Two Helices Against a Fungal Lectin: Worked Mutations at an Acidic Strand

The most distinctive residue at this site is an aspartate in a strand of the target, with a tryptophan right after it. An acid like this invites a basic partner from the binder. The target is a fucose-specific lectin from Fusarium, a sugar-binding protein, and the sequence shown may be one domain of it. The binder is a 73-residue minibinder whose helix 1 and helix 2 both touch the target. Every structure and every outcome below is computed, not measured, so whether any of these designs really binds is unknown.

Target, fucose-specific lectin: MVSEPTRNIAAVESGGKSYVFYINSDHKLCYLLSPTGQNTNDFDQQTIKVPDINLKVKCGSEQIAAIAWEGKGGKEIRVYCVLEDKADPEKRGYVQEICFSSSNANGWELGLLGYAAPRPYVAEGVSLSASVQALPDRAEIKLFAFEKGKDGVKKVKLYSYSYTVQDWVSKTVSGKVVAW
Starting design: NKAKEELKEYEQTFARNLEEIANMKKRIEEYENSGSSPDELVKTRESLKELKEYQKKNFKALLKLYDEELKKQ

This is the structural model for those sequences.
């Protein structure tokens, strides 16, 4: 039986450079980086390193999304991928955020999404998609994902950061804003 | 052994804190909707911030322990 892996990439422009994010065969989150940001095919490969941990994407997942914007302290990048909940009996995948801010000398760091409550479980083998609206004093991030409903129908979930709650919140898009 | 017991303790703590975070978020929404508990809203937001910082540390510890357990296998 042949299973063709989904090969997904996510690309952003940030600080005059092009970033192309992907997941490698060792389940590591990686990117190709244009050192000049010009018309070039000369990209350097990097692995995302988060201090103190060995970040591993859920085996078999190629679900990935990325956004970038210019913040007050410089460039901001967010990468979204799926990790395995090893404590879960079903070993479900959940979305995690990996953050880069040029004002942070320590590089890449975990965002809050992967330990948000409730945990952001996602359906396997389907897309992640993210957008950002940069405002003068904040970035409004929207992460769209699929969650498997109890009737087996995949539901579109919107994850966003709430400044009222001061945490990530979610809602079902297909149940509230779009009739199917 | 000792490493597996430590892992279970972190997993239990992580799960318990997820429930508490959910409860705090619900209370914040209730306080916002009612408008009648401004001091409790502030206190609950501060408690949520503190618990989330602790949860980040717990999460990183879990990821390290899972990685160490995998290397032994």
């Amino acid at each position: 039986m042949v299973s063709e892996p989904t090969r997904n990439i996510a690309a952003v422009e940030s600080g005059g450079k092009s970033y192309v994010f992907y997941i490698n065969s060792d389940h590591k989150l990686c990117y190709l980086l244009s050192p000049t940001g010009q018309n070039t095919n000369d990209f350097d490969q990097q692995t995302i390193k988060v201090p103190d941990i060995n970040l591993k994407v859920k085996c078999g997942s190629e679900q990935i999304a990325a956004i970038a914007w210019e913040g007050k302290g410089g460039k901001e990048i967010r990468v979204y991928c799926v990790l395995e909940d090893k404590a879960d009996p079903e070993k479900r995948g959940y979305v995690q955020e990996i953050c880069f801010s040029s004002s942070n000398a320590n590089g890449w760091e975990l965002g809050l999404l992967g330990y948000a409550a409730p945990r952001p479980y996602v359906a396997e083998g389907v897309s992640l998609s993210a957008s950002v609206q940069a405002l003068p004093d904040r970035a409004e991030i929207k992460l769209f994902a699929f969650e498997k409903g109890k009737d087996g129908v995949k539901k579109v979930k919107l994850y966003s950061y709430s400044y009222t709650v001061q945490d990530w919140v979610s809602k079902t898009v297909s149940g509230k804003v779009v009739a199917w | 052994n000792k490493a597996k017991e430590e892992l279970k303790e972190y997993e239990q703590t992580f799960a318990r804190n997820l429930e508490e975070i959910a409860n705090m978020k619900k209370r914040i929404e209730e306080y916002e909707n009612s408008g009648s508990s401004p001091d409790e809203l502030v206190k609950t937001r501060e408690s949520l911030k503190e618990l989330k910082e602790y949860q980040k540390k717990n999460f990183k510890a879990l990821l390290k322990l899972y990685d160490e357990e995998l290397k032994k296998q």

The aspartate is D167. In the starting design, K25 on helix 1 and K52 on helix 2 both form salt bridges with it. Nearby, F14 and F59 pack on the target's Y115, L18 packs on A117, and K56 and K60 pair with the target's E109. Each design below makes one mutation in the parent, the best design so far. A mutation is carried forward only if the design is predicted to beat its parent.

1. The parent is the starting design. On helix 2, what does K60W do?
Result: predicted affinity falls, and the parent stays. K60 hydrogen-bonds to the backbone of P51, packs on I53 and L110, and forms a salt bridge with E109. W60 keeps only the packing on L110, and K56 also stops packing on E109. The likely reason is that a large, uncharged ring cannot replace the lysine's charge beside an acid.

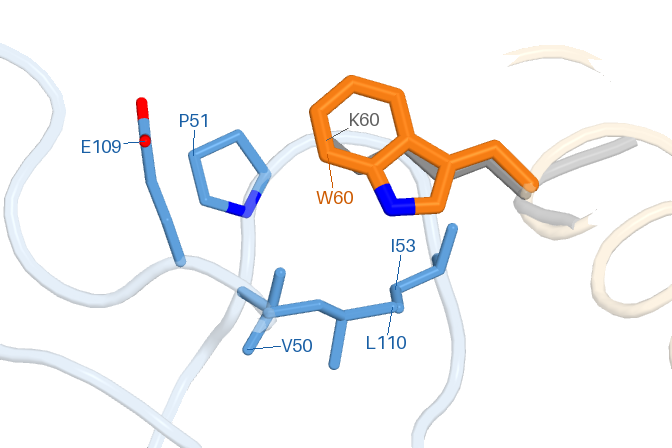
Close-up of K60W, with the old side chain gray, the new one orange, and target residues V50, P51, I53, E109 and L110 blue. The close-ups each come from a single predicted structure, whose polar contacts are dashed; a bond that most other predictions lack is treated as absent in the text.

2. L18 lies on helix 1, against the target's alanines. Does L18W use that surface better?
Result: the modelled interface deteriorates, so L18 is kept. L18 packs on A117 alone, whereas W18 packs on A116, A117 and R119 and hydrogen-bonds to the backbone of A116. I28 also gains packing on T164. The contacts do not explain the drop; tryptophan's bulk may be costly here in ways they don't show.

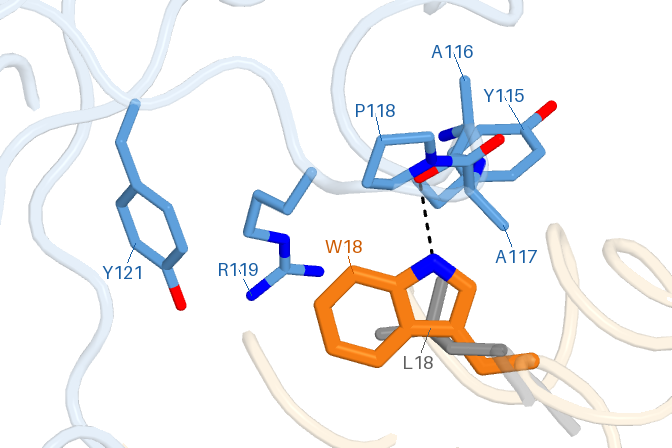
Close-up of L18W, with target residues Y115, A116, A117, P118, R119 and Y121.

3. A22 is a small residue on helix 1. What follows from A22E, which adds length and a negative charge?
Result: predicted binding is unchanged, and the parent stays. A22 makes only slight contact with A117, and E22 makes equally slight contact with A117 and P118. Elsewhere, Q55 stops packing on Y115 and K60 loses its hydrogen bond to the backbone of P51. The position probably matters little because it hardly meets the target.

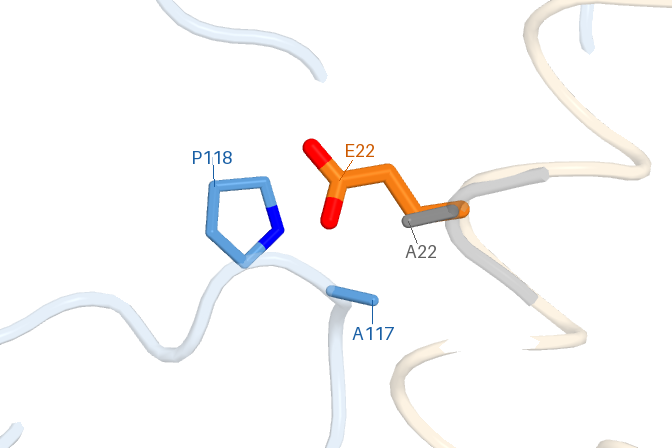
Close-up of A22E, with target residues A117 and P118.

4. F59, on helix 2, is a large aromatic residue facing Y115. What happens with F59V?
Result: predicted affinity rises, and F59V joins the parent. F59 packs on Y94, L110 and Y115, while V59 keeps only Y115. Around it, L18 gains A116, I28 gains V165 and K52 gains L112, but I21 loses A117, K25 loses V165 and R45 loses Q166. A smaller side chain may let the helices settle better, though this mixed exchange does not prove it.

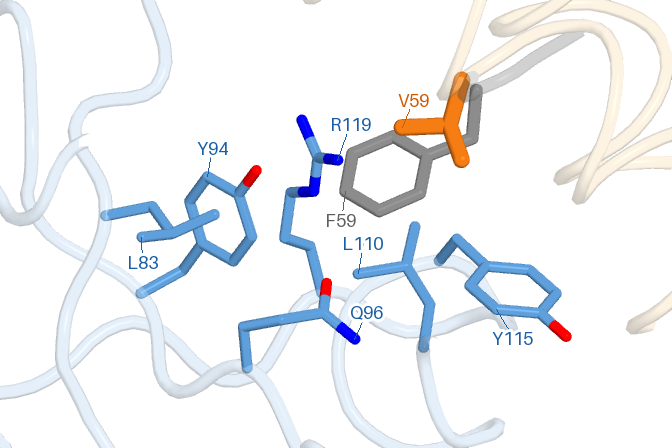
Close-up of F59V, with target residues L83, Y94, Q96, L110, Y115 and R119.

5. The parent now carries V59. Does K56Y, also on helix 2, change the picture beside E109?
Result: the modelled interaction is essentially unchanged, and K56 remains. K56 packs on E109 and Y115. Y56 hydrogen-bonds to E109 and packs on L110 and Y115, while K60 gains a salt bridge with D52 but stops packing on L110. Tyrosine can be both polar and aromatic, which may be why it stands in for lysine here.

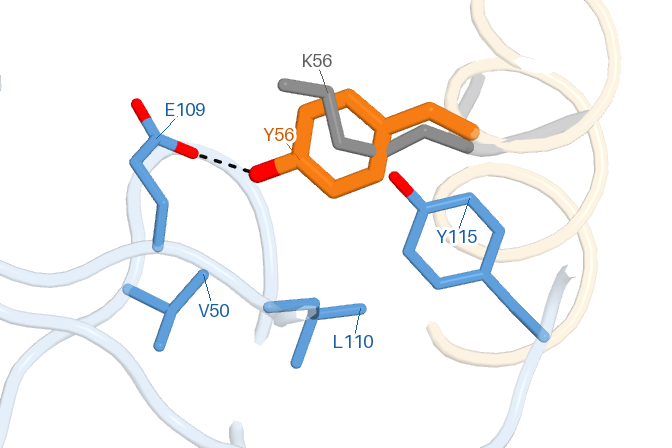
Close-up of K56Y, with target residues V50, E109, L110 and Y115.

6. E11, on helix 1, sits against A87. Would E11F be a better neighbor?
Result: predicted affinity drops sharply, and E11 stays. E11 packs on A87; F11 packs on both K86 and A87. I21 gains A117 and K25 gains V165, while L18 loses A116. Local contact grows, so the contacts do not account for the size of the loss. A large, greasy ring may simply suit this spot badly.

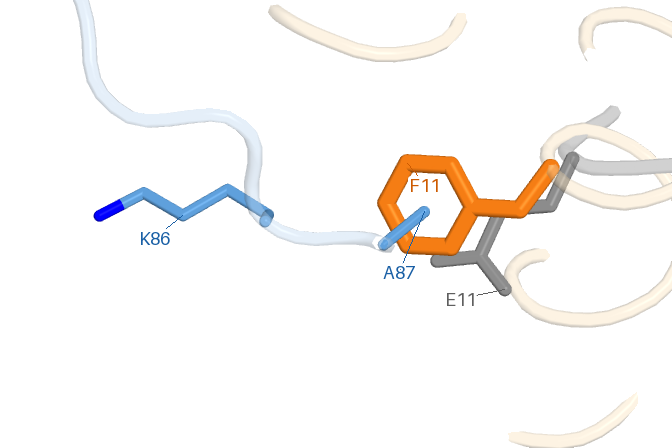
Close-up of E11F, with target residues K86 and A87.

7. Position 60 again, now in the parent with V59: what does K60Y do?
Result: predicted binding is about the same, and K60 is retained. K60 hydrogen-bonds to the backbone of P51, packs on I53 and L110, and pairs with E109. Y60 gives up that salt bridge but packs on V50, I53 and L110 and hydrogen-bonds to the backbone of L110. K52 loses its salt bridge with D167 and K56 its packing on E109, while I21, K25 and R45 gain packing. A ring that also carries a polar group may offset the lost charge.

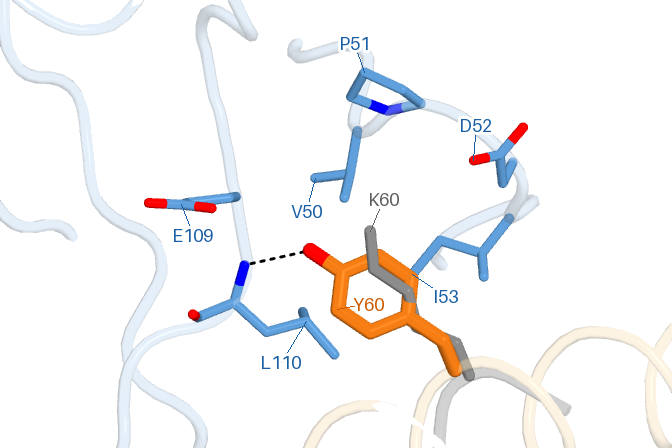
Close-up of K60Y, with target residues V50, P51, D52, I53, E109 and L110.

8. K64 is on helix 2, near D52. Does K64R, one basic residue for another, matter?
Result: no real change in predicted affinity, and the parent stands. Both K64 and R64 graze D52 and I53 without settling against them. The one other difference is that K25 gains packing on V165. With the charge kept and so little contact, a flat outcome is unsurprising.

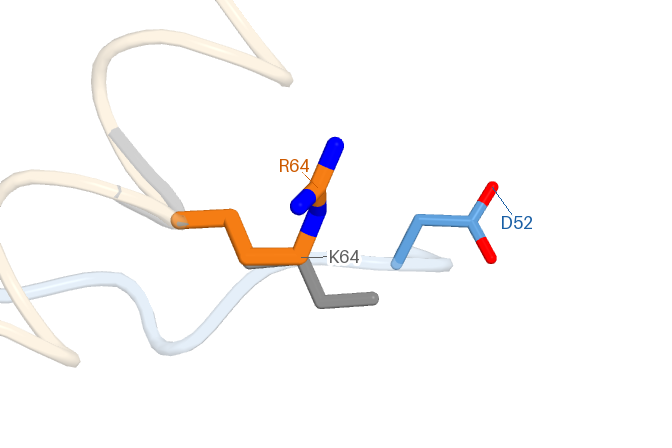
Close-up of K64R, with target residue D52.

9. What if E11 loses its charge but keeps its shape, as in E11Q?
Result: the modelled interface neither improves nor deteriorates, and E11 stays. Glutamate and glutamine both pack on A87. I21 gains A117, K25 gains V165, and Q55 gains a hydrogen bond to the backbone of Y115. The negative charge at position 11 therefore seems unimportant, which makes size or greasiness the likelier problem with F11.

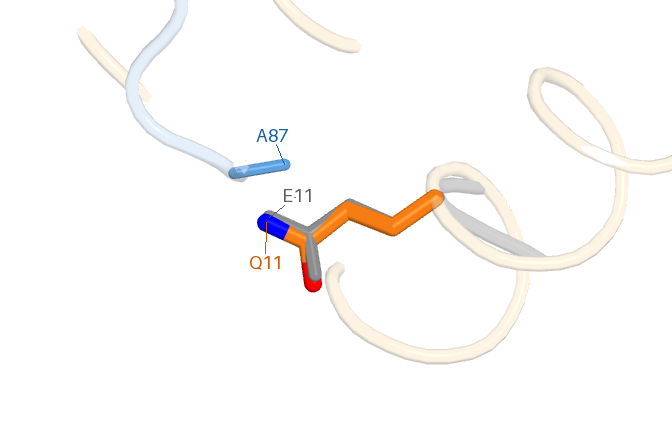
Close-up of E11Q, with target residue A87.

10. I21, on helix 1, lies near both A117 and D167. What does I21K do there?
Result: predicted affinity increases, and I21K joins F59V in the parent. I21 makes only light contact with A117 and D167. K21 packs on both, forms a salt bridge with D167 and hydrogen-bonds to the backbone of Y115. K25, R45 and Q55 also gain contacts, while L18 loses A116, K52 its salt bridge with D167, and K56 its packing on Y115. A positive charge beside an acid is the likely source of the gain.

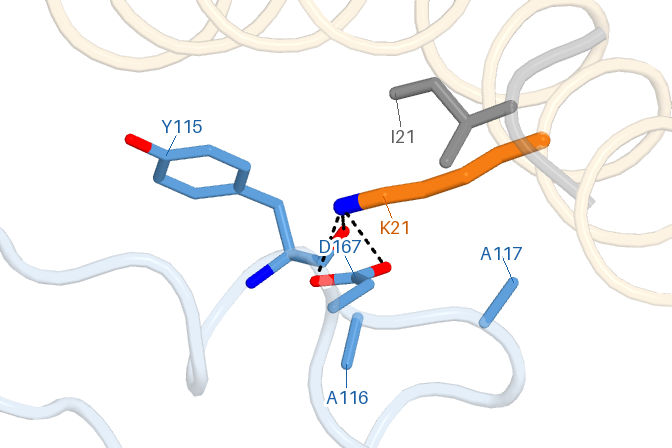
Close-up of I21K, with target residues Y115, A116, A117 and D167.

11. The parent now has V59 and K21. Can L48H, on helix 2, add another partner for D167?
Result: predicted binding stays level, and L48 is kept. L48 only skims V165 and Q166, whereas H48 packs on D167 and hydrogen-bonds to it. In exchange, K25 loses its salt bridge with D167 and R45 its packing on Q166. The new polar contact may merely replace the one lost.

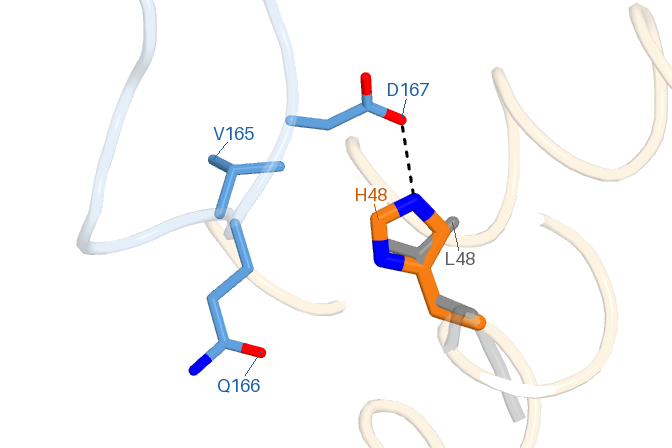
Close-up of L48H, with target residues V165, Q166 and D167.

12. L18 was tried as tryptophan; how does the slimmer L18M fare?
Result: the modelled interaction is neither stronger nor weaker, and L18 stays. L18 packs on A117, while M18 packs on Y115, A116, A117 and R119. The wider contact brings no predicted gain. Methionine is close to leucine in size and greasiness, which may be why it is tolerated.

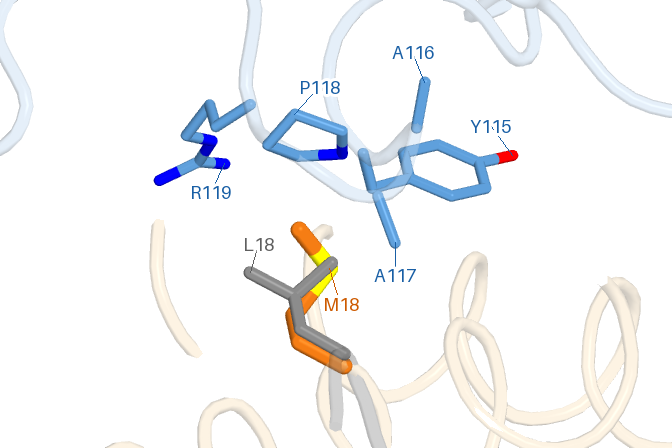
Close-up of L18M, with target residues Y115, A116, A117, P118 and R119.

13. Does a branched side chain do more at position 48, as in L48I?
Result: predicted affinity holds steady, and the parent is unaltered. I48 packs on Q166, which L48 only skims. K21 gains A116, I28 gains T164 and R45 gains T164. Exchanging two greasy residues of equal size is a mild change, and the added packing does not register.

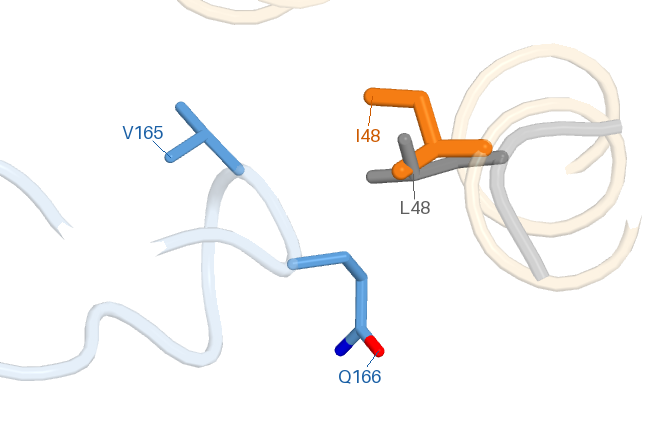
Close-up of L48I, with target residues V165 and Q166.

14. Y66, on helix 2, packs on the target's K86. Can Y66L do the same job?
Result: predicted affinity falls steeply, and Y66 stays. Leucine also packs on K86; L18 gains Y115 and K56 loses E109. So small a difference in contacts does not explain so large a drop. One possibility is that an aromatic ring with a polar group suits a lysine neighbor better than a purely greasy chain.

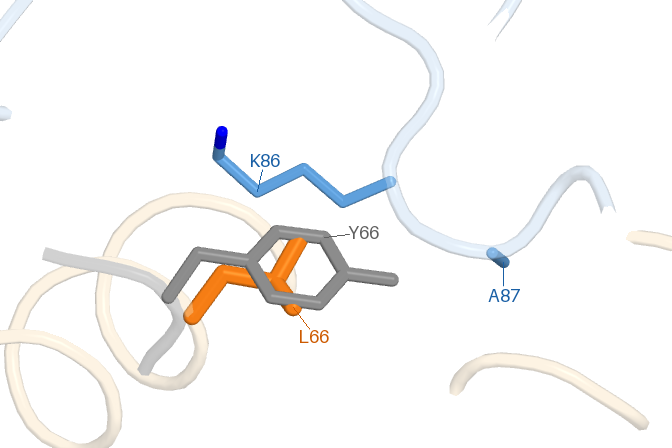
Close-up of Y66L, with target residues K86 and A87.

15. What does K60P do, placing a proline within helix 2?
Result: the modelled interface deteriorates, and K60 is kept. K60 hydrogen-bonds to the backbone of P51, packs on I53 and pairs with E109; P60 retains only I53. L18 gains Y115, L48 gains V165 and K52 a hydrogen bond to Y161, while K56 loses E109. Proline has no charge or polar group to offer E109, and it usually disrupts helices, so either could contribute.

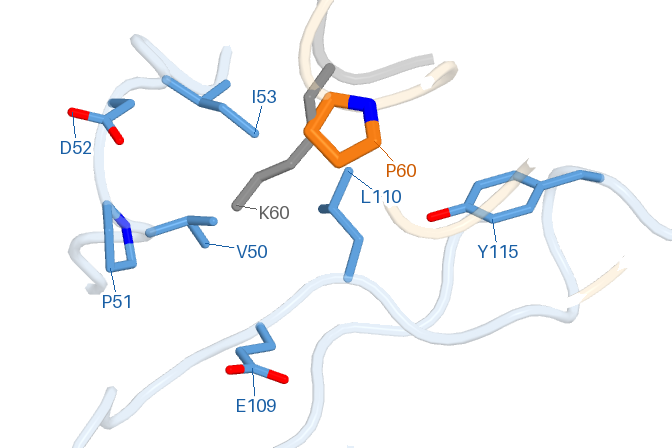
Close-up of K60P, with target residues V50, P51, D52, I53, E109, L110 and Y115.

16. R45, on helix 2, reaches T164 and Q166. Is its charge needed, or will R45Y serve?
Result: predicted binding is much the same, and R45 remains. Both side chains hydrogen-bond to the backbone of T164 and pack on Q166; only E29's packing on V165 disappears. With no acid among its partners, the arginine's charge is probably not essential.

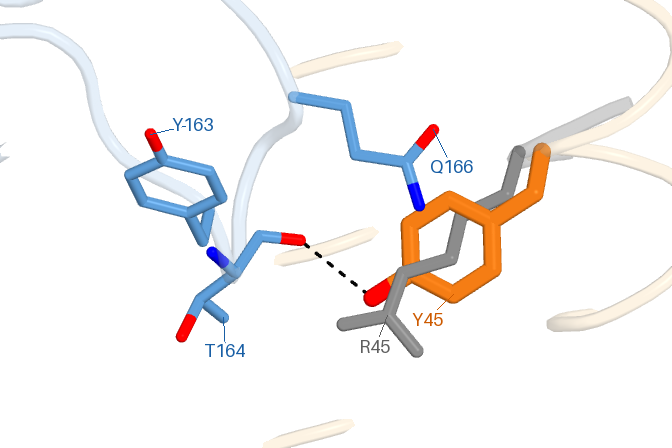
Close-up of R45Y, with target residues Y163, T164 and Q166.

17. K52, on helix 2, lies near D167. What does the charge reversal K52E cost?
Result: predicted affinity barely moves, and K52 stays. K52 packs on L112 and hydrogen-bonds to the backbone of Q166. E52 keeps L112 but loses that hydrogen bond and places a like charge close to D167. The penalty may be muted because K21 and K25 already pair with this acid.

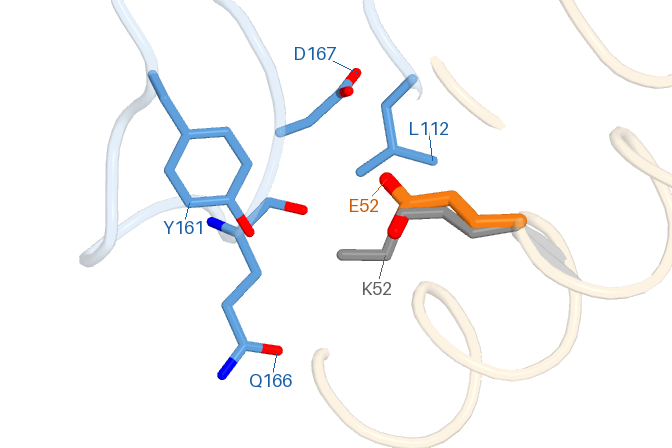
Close-up of K52E, with target residues L112, Y161, Q166 and D167.

18. Must position 21 be charged, or is a polar side chain enough, as in K21N?
Result: predicted affinity decreases, and K21 is kept. K21 forms a salt bridge with D167, packs on it and on A117, and hydrogen-bonds to the backbone of Y115. N21 hydrogen-bonds to D167 and to the backbone of A117 and packs on A117, but has no salt bridge. L18, K52 and K56 gain packing, while Q55 loses its hydrogen bond to the backbone of Y115. The missing positive charge is the likeliest reason.

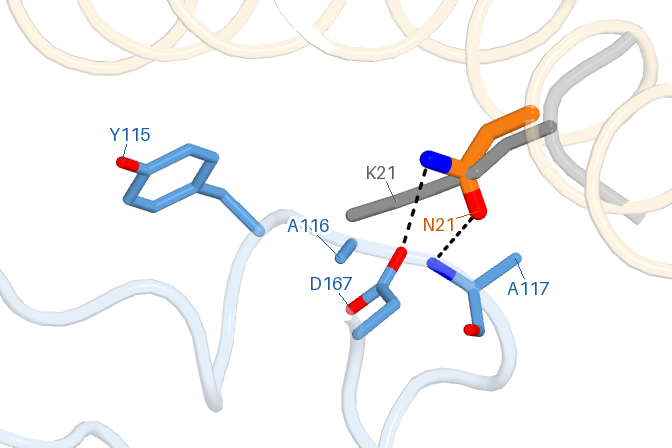
Close-up of K21N, with target residues Y115, A116, A117 and D167.

The best design overall is the starting design with F59V and I21K, and its predicted affinity is far higher than the start's. The complex is modelled with confidence.

Final design: NKAKEELKEYEQTFARNLEEKANMKKRIEEYENSGSSPDELVKTRESLKELKEYQKKNVKALLKLYDEELKKQ

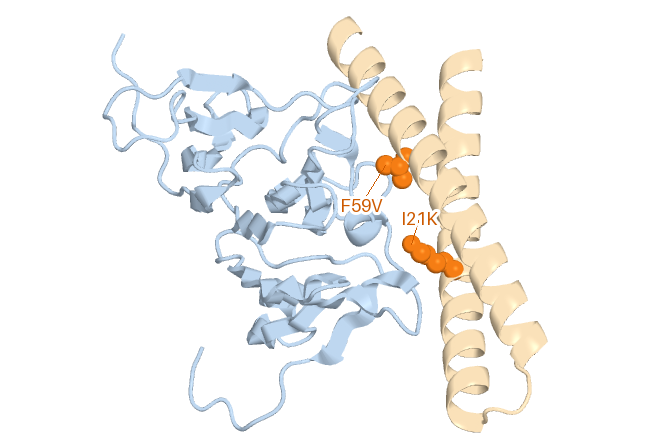
The whole final complex, with the target pale blue, the binder pale orange, and the side chains that differ from the start shown as orange spheres.

What does this target want from a binder? The predictions favor a positive charge from helix 1 facing D167. Lysine at position 21 beats both isoleucine and asparagine, and K25, never mutated here, pairs with the same acid. Near E109, position 60 does well with lysine or tyrosine, and poorly with tryptophan or proline.

Greasy contacts are favored at moderate size. Leucine or methionine suits position 18 against A117, while tryptophan does not, even with more contacts. At position 59, valine beats phenylalanine against Y115. Position 66 favors tyrosine over leucine beside K86, and position 11 accepts glutamate or glutamine but not phenylalanine; the contacts leave both of those large losses mostly unexplained.

Positions 22, 45, 48, 52, 56 and 64 tolerated every mutation tried, so they offer room for change but little predicted gain so far. F14, L63 and D67 touch Y115 and R119, I53, and N54 respectively, but were never varied, so their importance is open. The things to avoid are bulky rings at positions 11 and 18, loss of charge at position 21, and the assumption that more contacts mean stronger predicted binding.